# Reading the interface between a minibinder and a bacterial cupin

The target, a bacterial cupin domain-containing protein: MRKRVAVFRELQSSTMPLIDAARPEFQRELLSIIGQGVAEDGAIVPPITDVEGFHLSIVRVEPGKGSALHKHRTVEVFMPLNGRFSVQWGDQGEHEIFLDQYDVISLPVGVLRGFRNESSGQALLLVIIGGDDPGNVEWTDEVMDAARRQGFGLDERGKITARSLSEGG

The starting design, a 76-residue minibinder: MREAMREREEKVMRVFRRRLEGYREDPDLFLKNSGAQINRYAYYYARLQGDPAAARRRVEELAREALAEFKERLRR

Here is the predicted structure of the unmutated complex.
Amino acid sequence: MRKRVAVFRELQSSTMPLIDAARPEFQRELLSIIGQGVAEDGAIVPPITDVEGFHLSIVRVEPGKGSALHKHRTVEVFMPLNGRFSVQWGDQGEHEIFLDQYDVISLPVGVLRGFRNESSGQALLLVIIGGDDPGNVEWTDEVMDAARRQGFGLDERGKITARSLSEGG
Amino acid sequence: MREAMREREEKVMRVFRRRLEGYREDPDLFLKNSGAQINRYAYYYARLQGDPAAARRRVEELAREALAEFKERLRR
Repeated sequence: MRKRVAVFRELQSSTMPLIDAARPEFQRELLSIIGQGVAEDGAIVPPITDVEGFHLSIVRVEPGKGSALHKHRTVEVFMPLNGRFSVQWGDQGEHEIFLDQYDVISLPVGVLRGFRNESSGQALLLVIIGGDDPGNVEWTDEVMDAARRQGFGLDERGKITARSLSEGG
Repeated sequence: MREAMREREEKVMRVFRRRLEGYREDPDLFLKNSGAQINRYAYYYARLQGDPAAARRRVEELAREALAEFKERLRR
């Protein structure tokens, strides 16, 4: 039974959960709960791993921070647990809505999307990712250009590598 | 070229105006929280203009214009 229970205050936090966090405006903390989702931090060990059909996490986000535009091969749900978030979608993030506490959006496969904390204080976003294997995240050229300039990349498993701090290639 | 840029500016202004409705109680928070949006639009404008600094200045100008417009509307 303990393998099926997660205690919030005991959750492991990742501060570079995905490669977009190489940019300050996309820094956030990922609290993985059920499965790894699409996390690119190879060190994440979620407390619950034997659930099929979906992944579940909480993102802790400072004001004005959020994610860059991205997509993956399974559906995604966002629900603010407090504060106010926005969700952007489209190839240039040209569409946007606001979500208040407990509002919900479901995001279909194939649409670039991102989120932002629109509050004045820290806020929590519940994230559900459908499927057993959501695959690797697809990032825009803008995100990958910025990451590579800082020496970050992704390996074939979709995990973050840091090249500029190692021997040249 | 000038027509395509006006269409993009109109789209950007439409987005900023919509975002501002979420900030009625603290409109000045809009600029503080819009950094990522401004960076994204500046990135795409730079590709059209070929001048990244000018593109960023124009997007920031549009954000400030939207804020000023919104504050004036709130006074009424």

The site spans target strands carrying Glu96, Phe98 and Arg116, loops around Glu25, Gly64, Gln92 and Glu118, and a helix bearing Glu142. It is rich in acidic side chains, and the binder meets it with its first two helices. All structures and binding changes here come from a computer model judging predicted interfaces, and none is measured. Each candidate is compared with the template, the best design up to that point.

## Lys11Met + Val15Ala + Gln37Ser + Tyr41Phe

What happens when two swaps in each helix arrive together? The set is predicted to boost binding and becomes the template. Met11 rests against the target's Glu94, where lysine had no lasting contact. Ser37 keeps glutamine's hydrogen bond to the target's Arg116, while binder positions 15 and 41 only graze the target, before and after. The methionine contact may help, but we cannot credit any single swap.

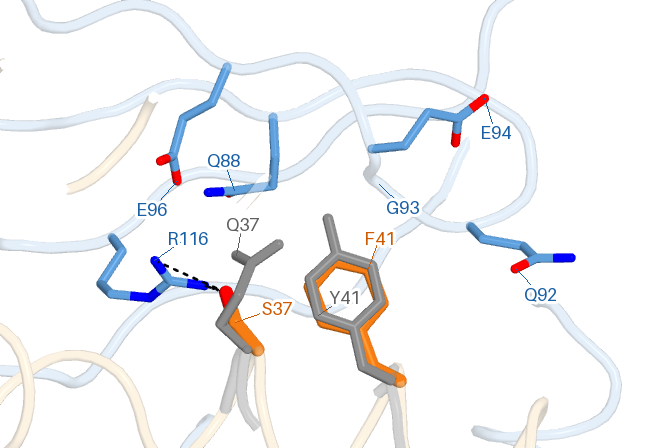
Gln37Ser and Tyr41Phe near the target's Gln92, Gly93, Glu94 and Arg116, with old side chains gray, new ones orange and target residues blue. Each close-up shows one of several predicted models, with close polar atoms joined by dashes; the description keeps to bonds found in a majority of the models.

## Met13Leu

Does exchanging one hydrophobic residue for another in the first helix matter? Predicted affinity is essentially unchanged, and the template stays. Neither side chain makes sustained contact with the target, which probably explains the indifference.

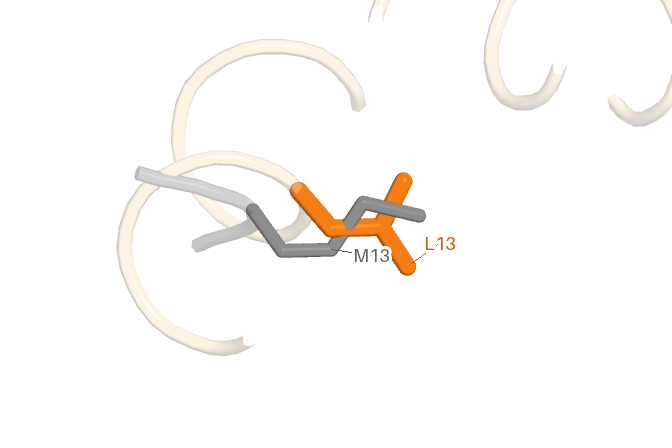
Met13Leu, with no target residue near enough to draw.

## Tyr23Lys

How does lysine fare in place of this first-helix tyrosine? Predicted affinity falls sharply, and Tyr23 stays. The tyrosine lies against the target's Phe98 and Glu118 and hydrogen-bonds to the latter. With lysine, the model finds no reliable binding arrangement, so we cannot describe new contacts. A flexible, charged chain is presumably a poor substitute for a flat ring with a hydroxyl.

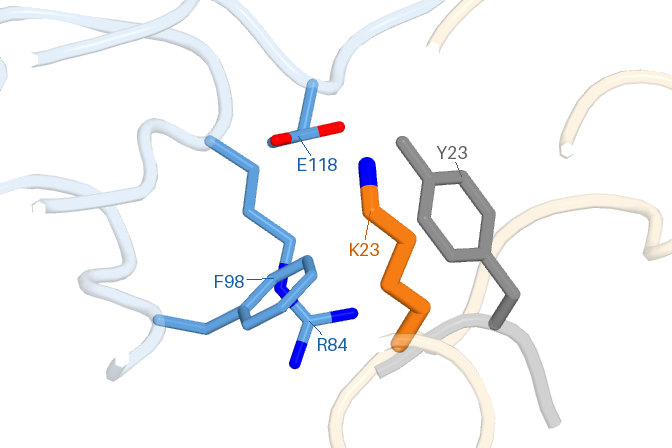
Tyr23Lys, overlaid on the earlier design's pose, beside the target's Arg84, Phe98 and Glu118.

## Tyr44Leu

What about leucine for a tyrosine in the second helix? This is a predicted loss, so we set it aside. Both residues touch the target's Gln92, but the binder's Arg40 now loses contact with the target's Leu69. The broader ring may fit better and help position its neighbor.

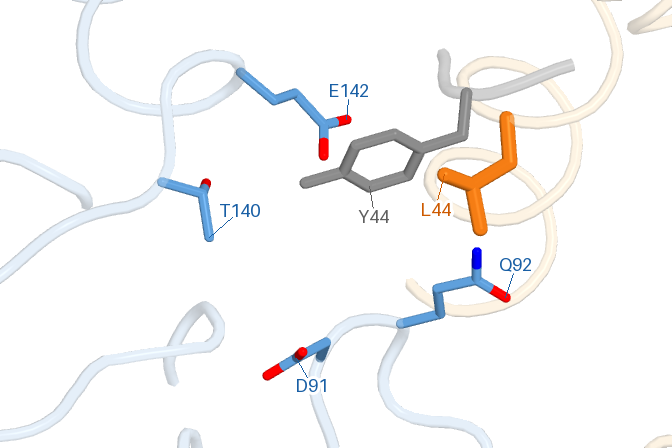
Tyr44Leu near the target's Asp91, Gln92 and Glu142.

## Arg19Leu

And if leucine replaces an arginine in the first helix? The swap is predicted to diminish binding and is dropped. Arg19 forms salt bridges with the target's Glu96 and Glu118, although it also sits near the like-charged Arg116. Leucine removes that repulsion and nestles against the target's Glu96 and Phe98. Even with added contacts from the binder's Asn33 and Arg40, this apparently cannot repay the lost charge pairing.

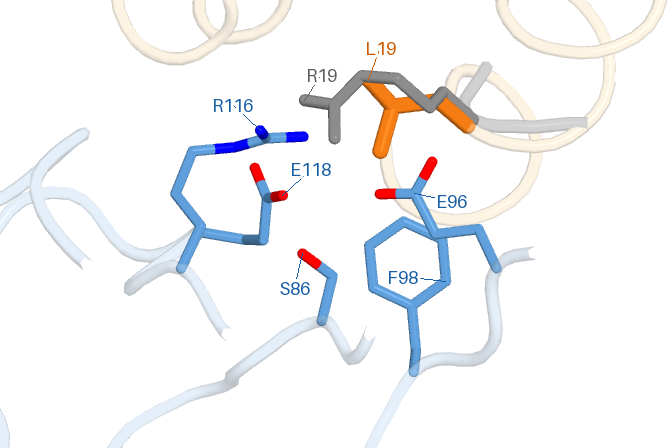
Arg19Leu among the target's Glu96, Phe98, Arg116 and Glu118.

## Arg18Asn

Next door, what does trading arginine for asparagine do? Predicted affinity rises, giving us a new template. Arginine hydrogen-bonds to the backbone of the target's Glu94, whereas asparagine bonds to the backbone of Glu96. The binder's Arg8 and Arg40 settle against the target's Gln92, though Arg8 and Asn33 give up hydrogen bonds. A short amide may suit the strand's backbone because it has less flexibility to lose.

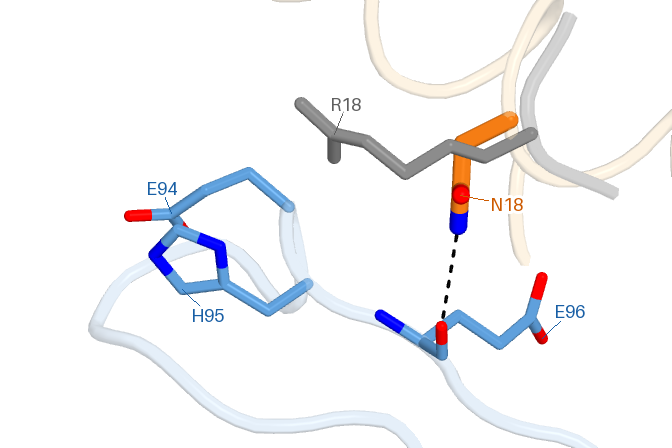
Arg18Asn alongside the target's Glu94, His95 and Glu96.

## Tyr44Lys

Back at position 44, what does lysine bring? It brings a large predicted loss, and the tyrosine remains. Lysine keeps the contact with the target's Gln92 and adds a hydrogen bond to the backbone of Asp91, so the contacts alone do not explain the drop. Together with the leucine result, it suggests that the ring's shape matters.

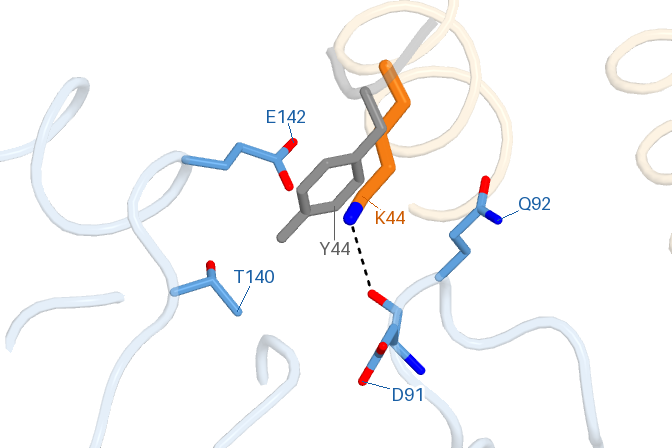
Tyr44Lys near the target's Asp91, Gln92 and Glu142.

## Phe41Leu

How does the second helix respond to leucine at position 41? Predicted binding weakens greatly, so we keep phenylalanine. In this template, its ring leans on the target's Gln92 and Glu94, while leucine makes no stable contact. The binder's Arg8, Met11 and Ser37 also lose contacts, despite gains at Asn33 and Arg40. The ring may brace this part of the interface.

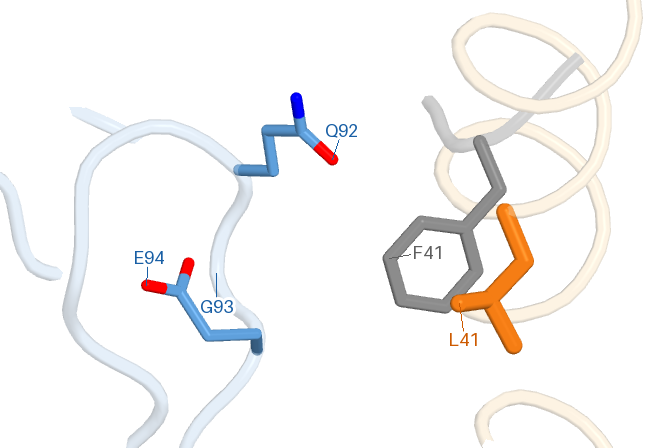
Phe41Leu facing the target's Gln92, Gly93 and Glu94.

## Leu29Arg

What follows from putting arginine early in the second helix? The result is a predicted gain, and it joins the template. Leu29 has no persistent target contact by this stage, whereas arginine reaches the backbone of the target's Glu118 and Ser119 with hydrogen bonds. Those bonds could help, as could simply having a positive, water-friendly residue beside an acidic loop.

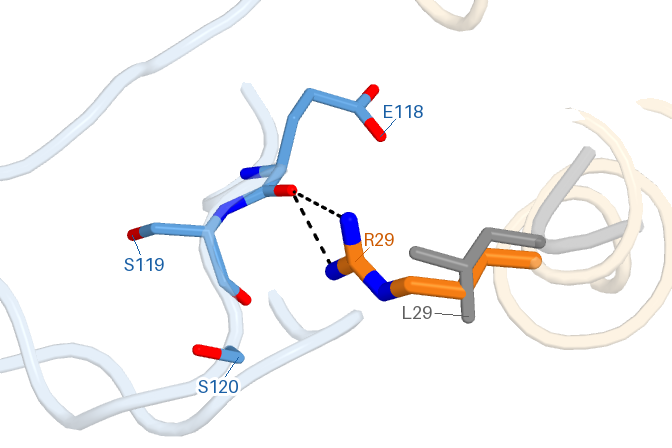
Leu29Arg beside the target's Glu118, Ser119 and Ser120.

## Ala15Lys

What if this small first-helix residue becomes lysine? Predicted affinity drops steeply, and alanine stays. Alanine merely brushes the target's Glu94. Lysine presses against it, hydrogen-bonds to the backbone of Gly93 and forms a salt bridge with Glu96. But the binder's Arg8 and Met11 lose their hold on the target's Gln92, and Met11 also leaves Glu94. The long side chain probably crowds its neighbors out.

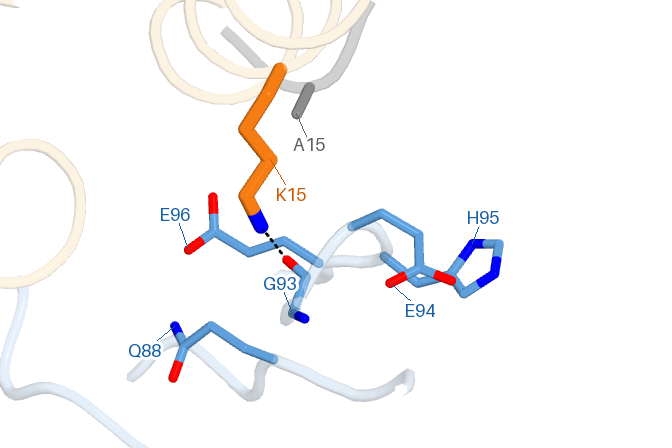
Ala15Lys near the target's Gly93, Glu94 and Glu96.

## Arg19Leu on the updated template

With Asn18 and Arg29 in the binder, how does this swap fare? It is predicted to diminish binding severely and is again discarded. The salt bridges to the target's Glu96 and Glu118 vanish, as does arginine's packing against Arg116. Leucine now touches only Glu96, without reaching Phe98, which may explain the heavier penalty.

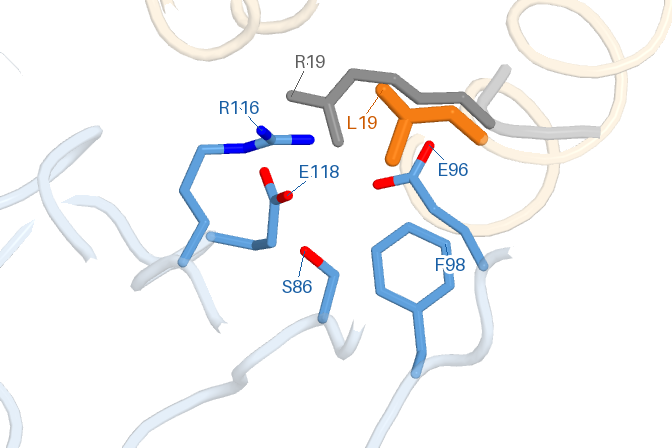
Arg19Leu among the target's Glu96, Phe98, Arg116 and Glu118.

## Asn18Arg

What does restoring the original residue at position 18 do? Predicted affinity falls, so asparagine is retained. Its hydrogen bond to the backbone of the target's Glu96 disappears, and arginine only skims Glu94, His95 and Glu96. Both directions of this swap suggest that a well-placed amide is worth more here than a positive charge.

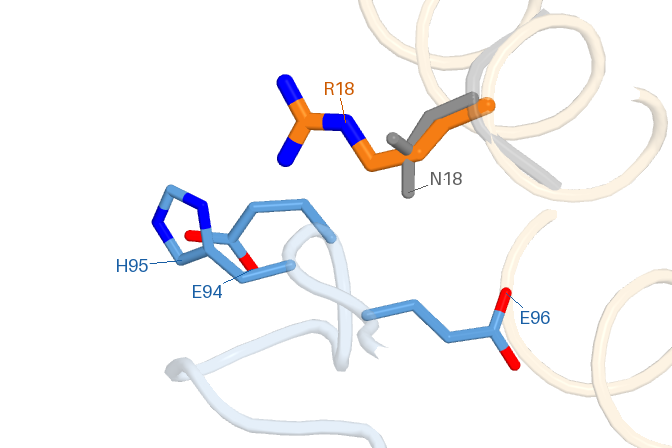
Asn18Arg alongside the target's Glu94, His95 and Glu96.

## Arg40Ala

What happens when this second-helix arginine shrinks to alanine? We get a large predicted loss and leave the template alone. Arg40 lies against the target's Leu69 and Glu142 and hydrogen-bonds to the backbone of Gln92 and Gly93. Alanine scarcely reaches the target, and the binder's Met11 and Phe41 lose contacts too. Arginine seems to tie separate parts of the site together, which would outweigh its closeness to the target's Arg116.

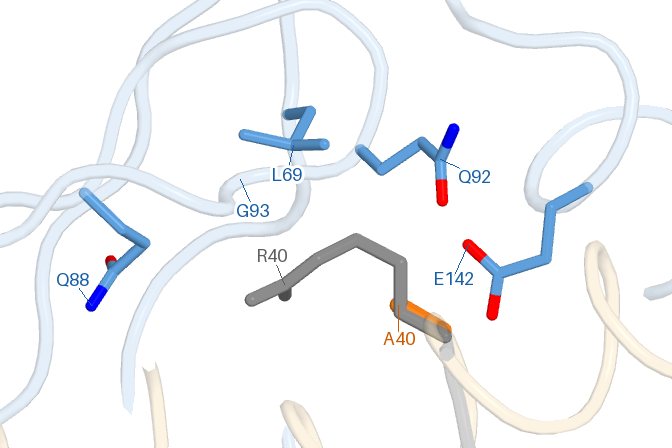
Arg40Ala amid the target's Leu69, Gln92, Gly93 and Glu142.

## Arg29Lys

Does it matter which basic residue occupies position 29? Predicted binding holds about level, and the template keeps arginine. Lysine gives up the hydrogen bonds to the backbone of the target's Glu118 and Ser119 and only grazes Ser120. Those bonds therefore look dispensable, and the advantage over leucine more likely comes from charge or polarity.

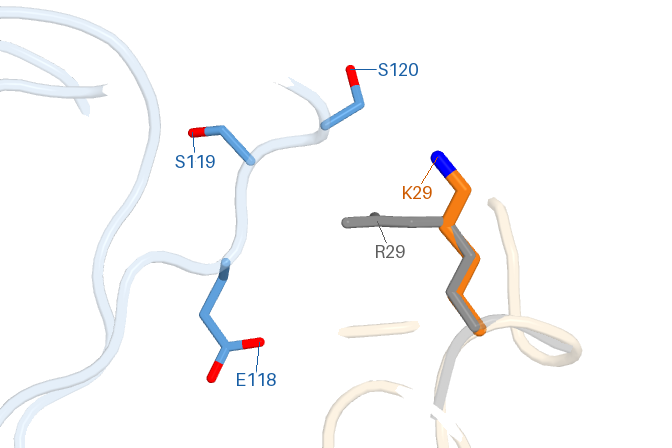
Arg29Lys beside the target's Glu118, Ser119 and Ser120.

## Arg40Lys

And the same exchange at position 40? Here predicted affinity plunges, so Arg40 remains. Lysine touches the target's Leu69, Gln92 and Gly93, but loses the backbone hydrogen bonds and the contact with Glu142. The binder's Arg8 and Phe41 shed contacts as well. With alanine also disfavored, the position appears to need arginine's reach and its flat, hydrogen-bonding guanidinium group.

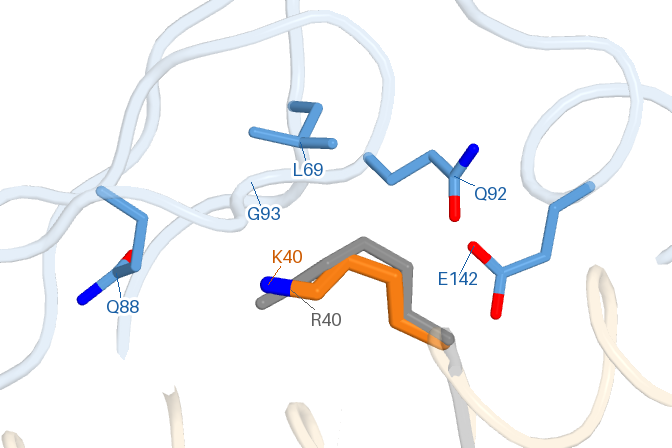
Arg40Lys amid the target's Leu69, Gln92, Gly93 and Glu142.

## Phe41Trp

What does a larger ring do at position 41? Tryptophan is predicted to diminish binding and is not kept. It retains contact with the target's Glu94 but trades Gly93 for Gln92. The binder's Arg8 and Met11 stop packing against that glutamine, although Arg8 gains a hydrogen bond to it. If leucine offers too little surface and tryptophan too much, phenylalanine may be the closest fit.

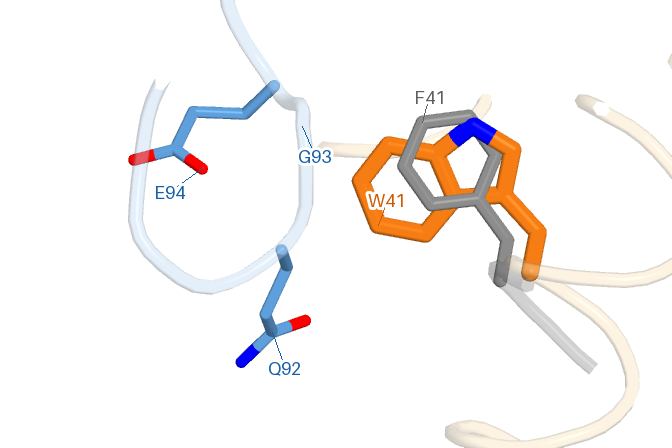
Phe41Trp facing the target's Gln92, Gly93 and Glu94.

## Asn33Met

How does methionine compare with asparagine in the second helix? Predicted affinity rises, and the swap enters the template. By now Asn33 makes only glancing contact with the target's Gly64, Arg116 and Glu118. Methionine settles against Pro63, Gly64 and Glu118. Its flexible, nonpolar chain probably covers this patch better than an amide left without hydrogen-bond partners.

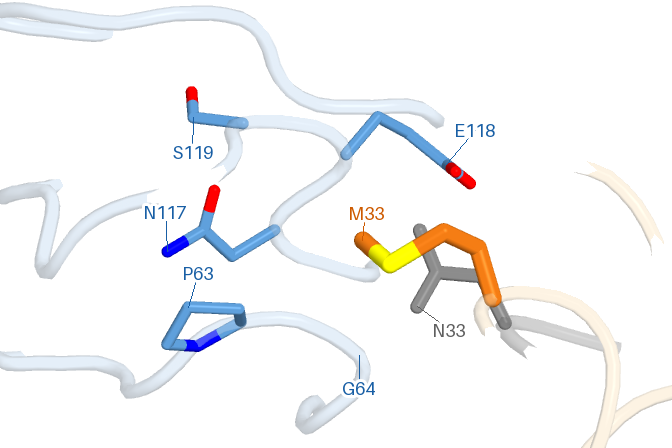
Asn33Met near the target's Pro63, Gly64 and Glu118.

## What this target wants from a binder

The best design overall carries Lys11Met + Val15Ala + Arg18Asn + Leu29Arg + Asn33Met + Gln37Ser + Tyr41Phe. It shows a large predicted gain over the start, and its interface is modelled with confidence.

Its sequence: MREAMREREEMVMRAFRNRLEGYREDPDRFLKMSGASINRFAYYYARLQGDPAAARRRVEELAREALAEFKERLRR

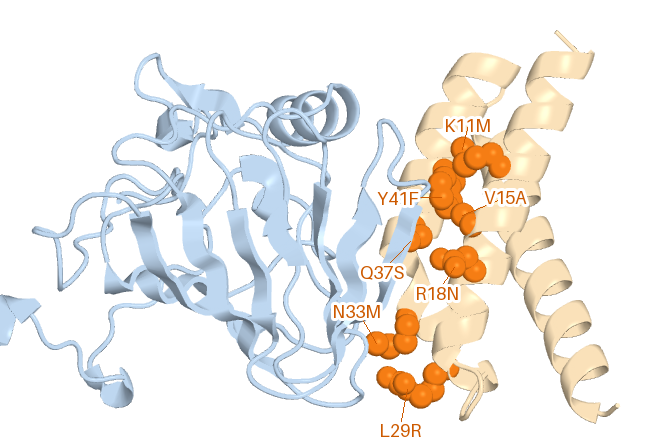
The final complex, with the target pale blue, the binder pale orange and side chains that differ from the start as orange spheres.

The predictions favor a binder built on two arginines and three aromatic rings. Arg19 pairs with the target's Glu96 and Glu118, while Arg40 spans its Leu69, Glu142 and the Gln92–Gly93 backbone. The binder's Tyr23 meets the target's Phe98 and Glu118, Phe41 meets Glu94, and Tyr44 meets Gln92.

Around these, the predictions favor a short amide at binder position 18, either arginine or lysine at 29, and methionine's nonpolar surface at 33. Met11, Ala15 and Ser37 are compatible with this arrangement, though their separate benefits are unknown.

The model disfavors replacing the tyrosines at 23 and 44 with the nonaromatic residues tried, shrinking or enlarging Phe41, removing the charge at 19, and putting alanine or even lysine at 40. Lysine at 15 is also one to avoid. Acidic as this site is, the predictions reward positive charge only where the side chain carrying it fits.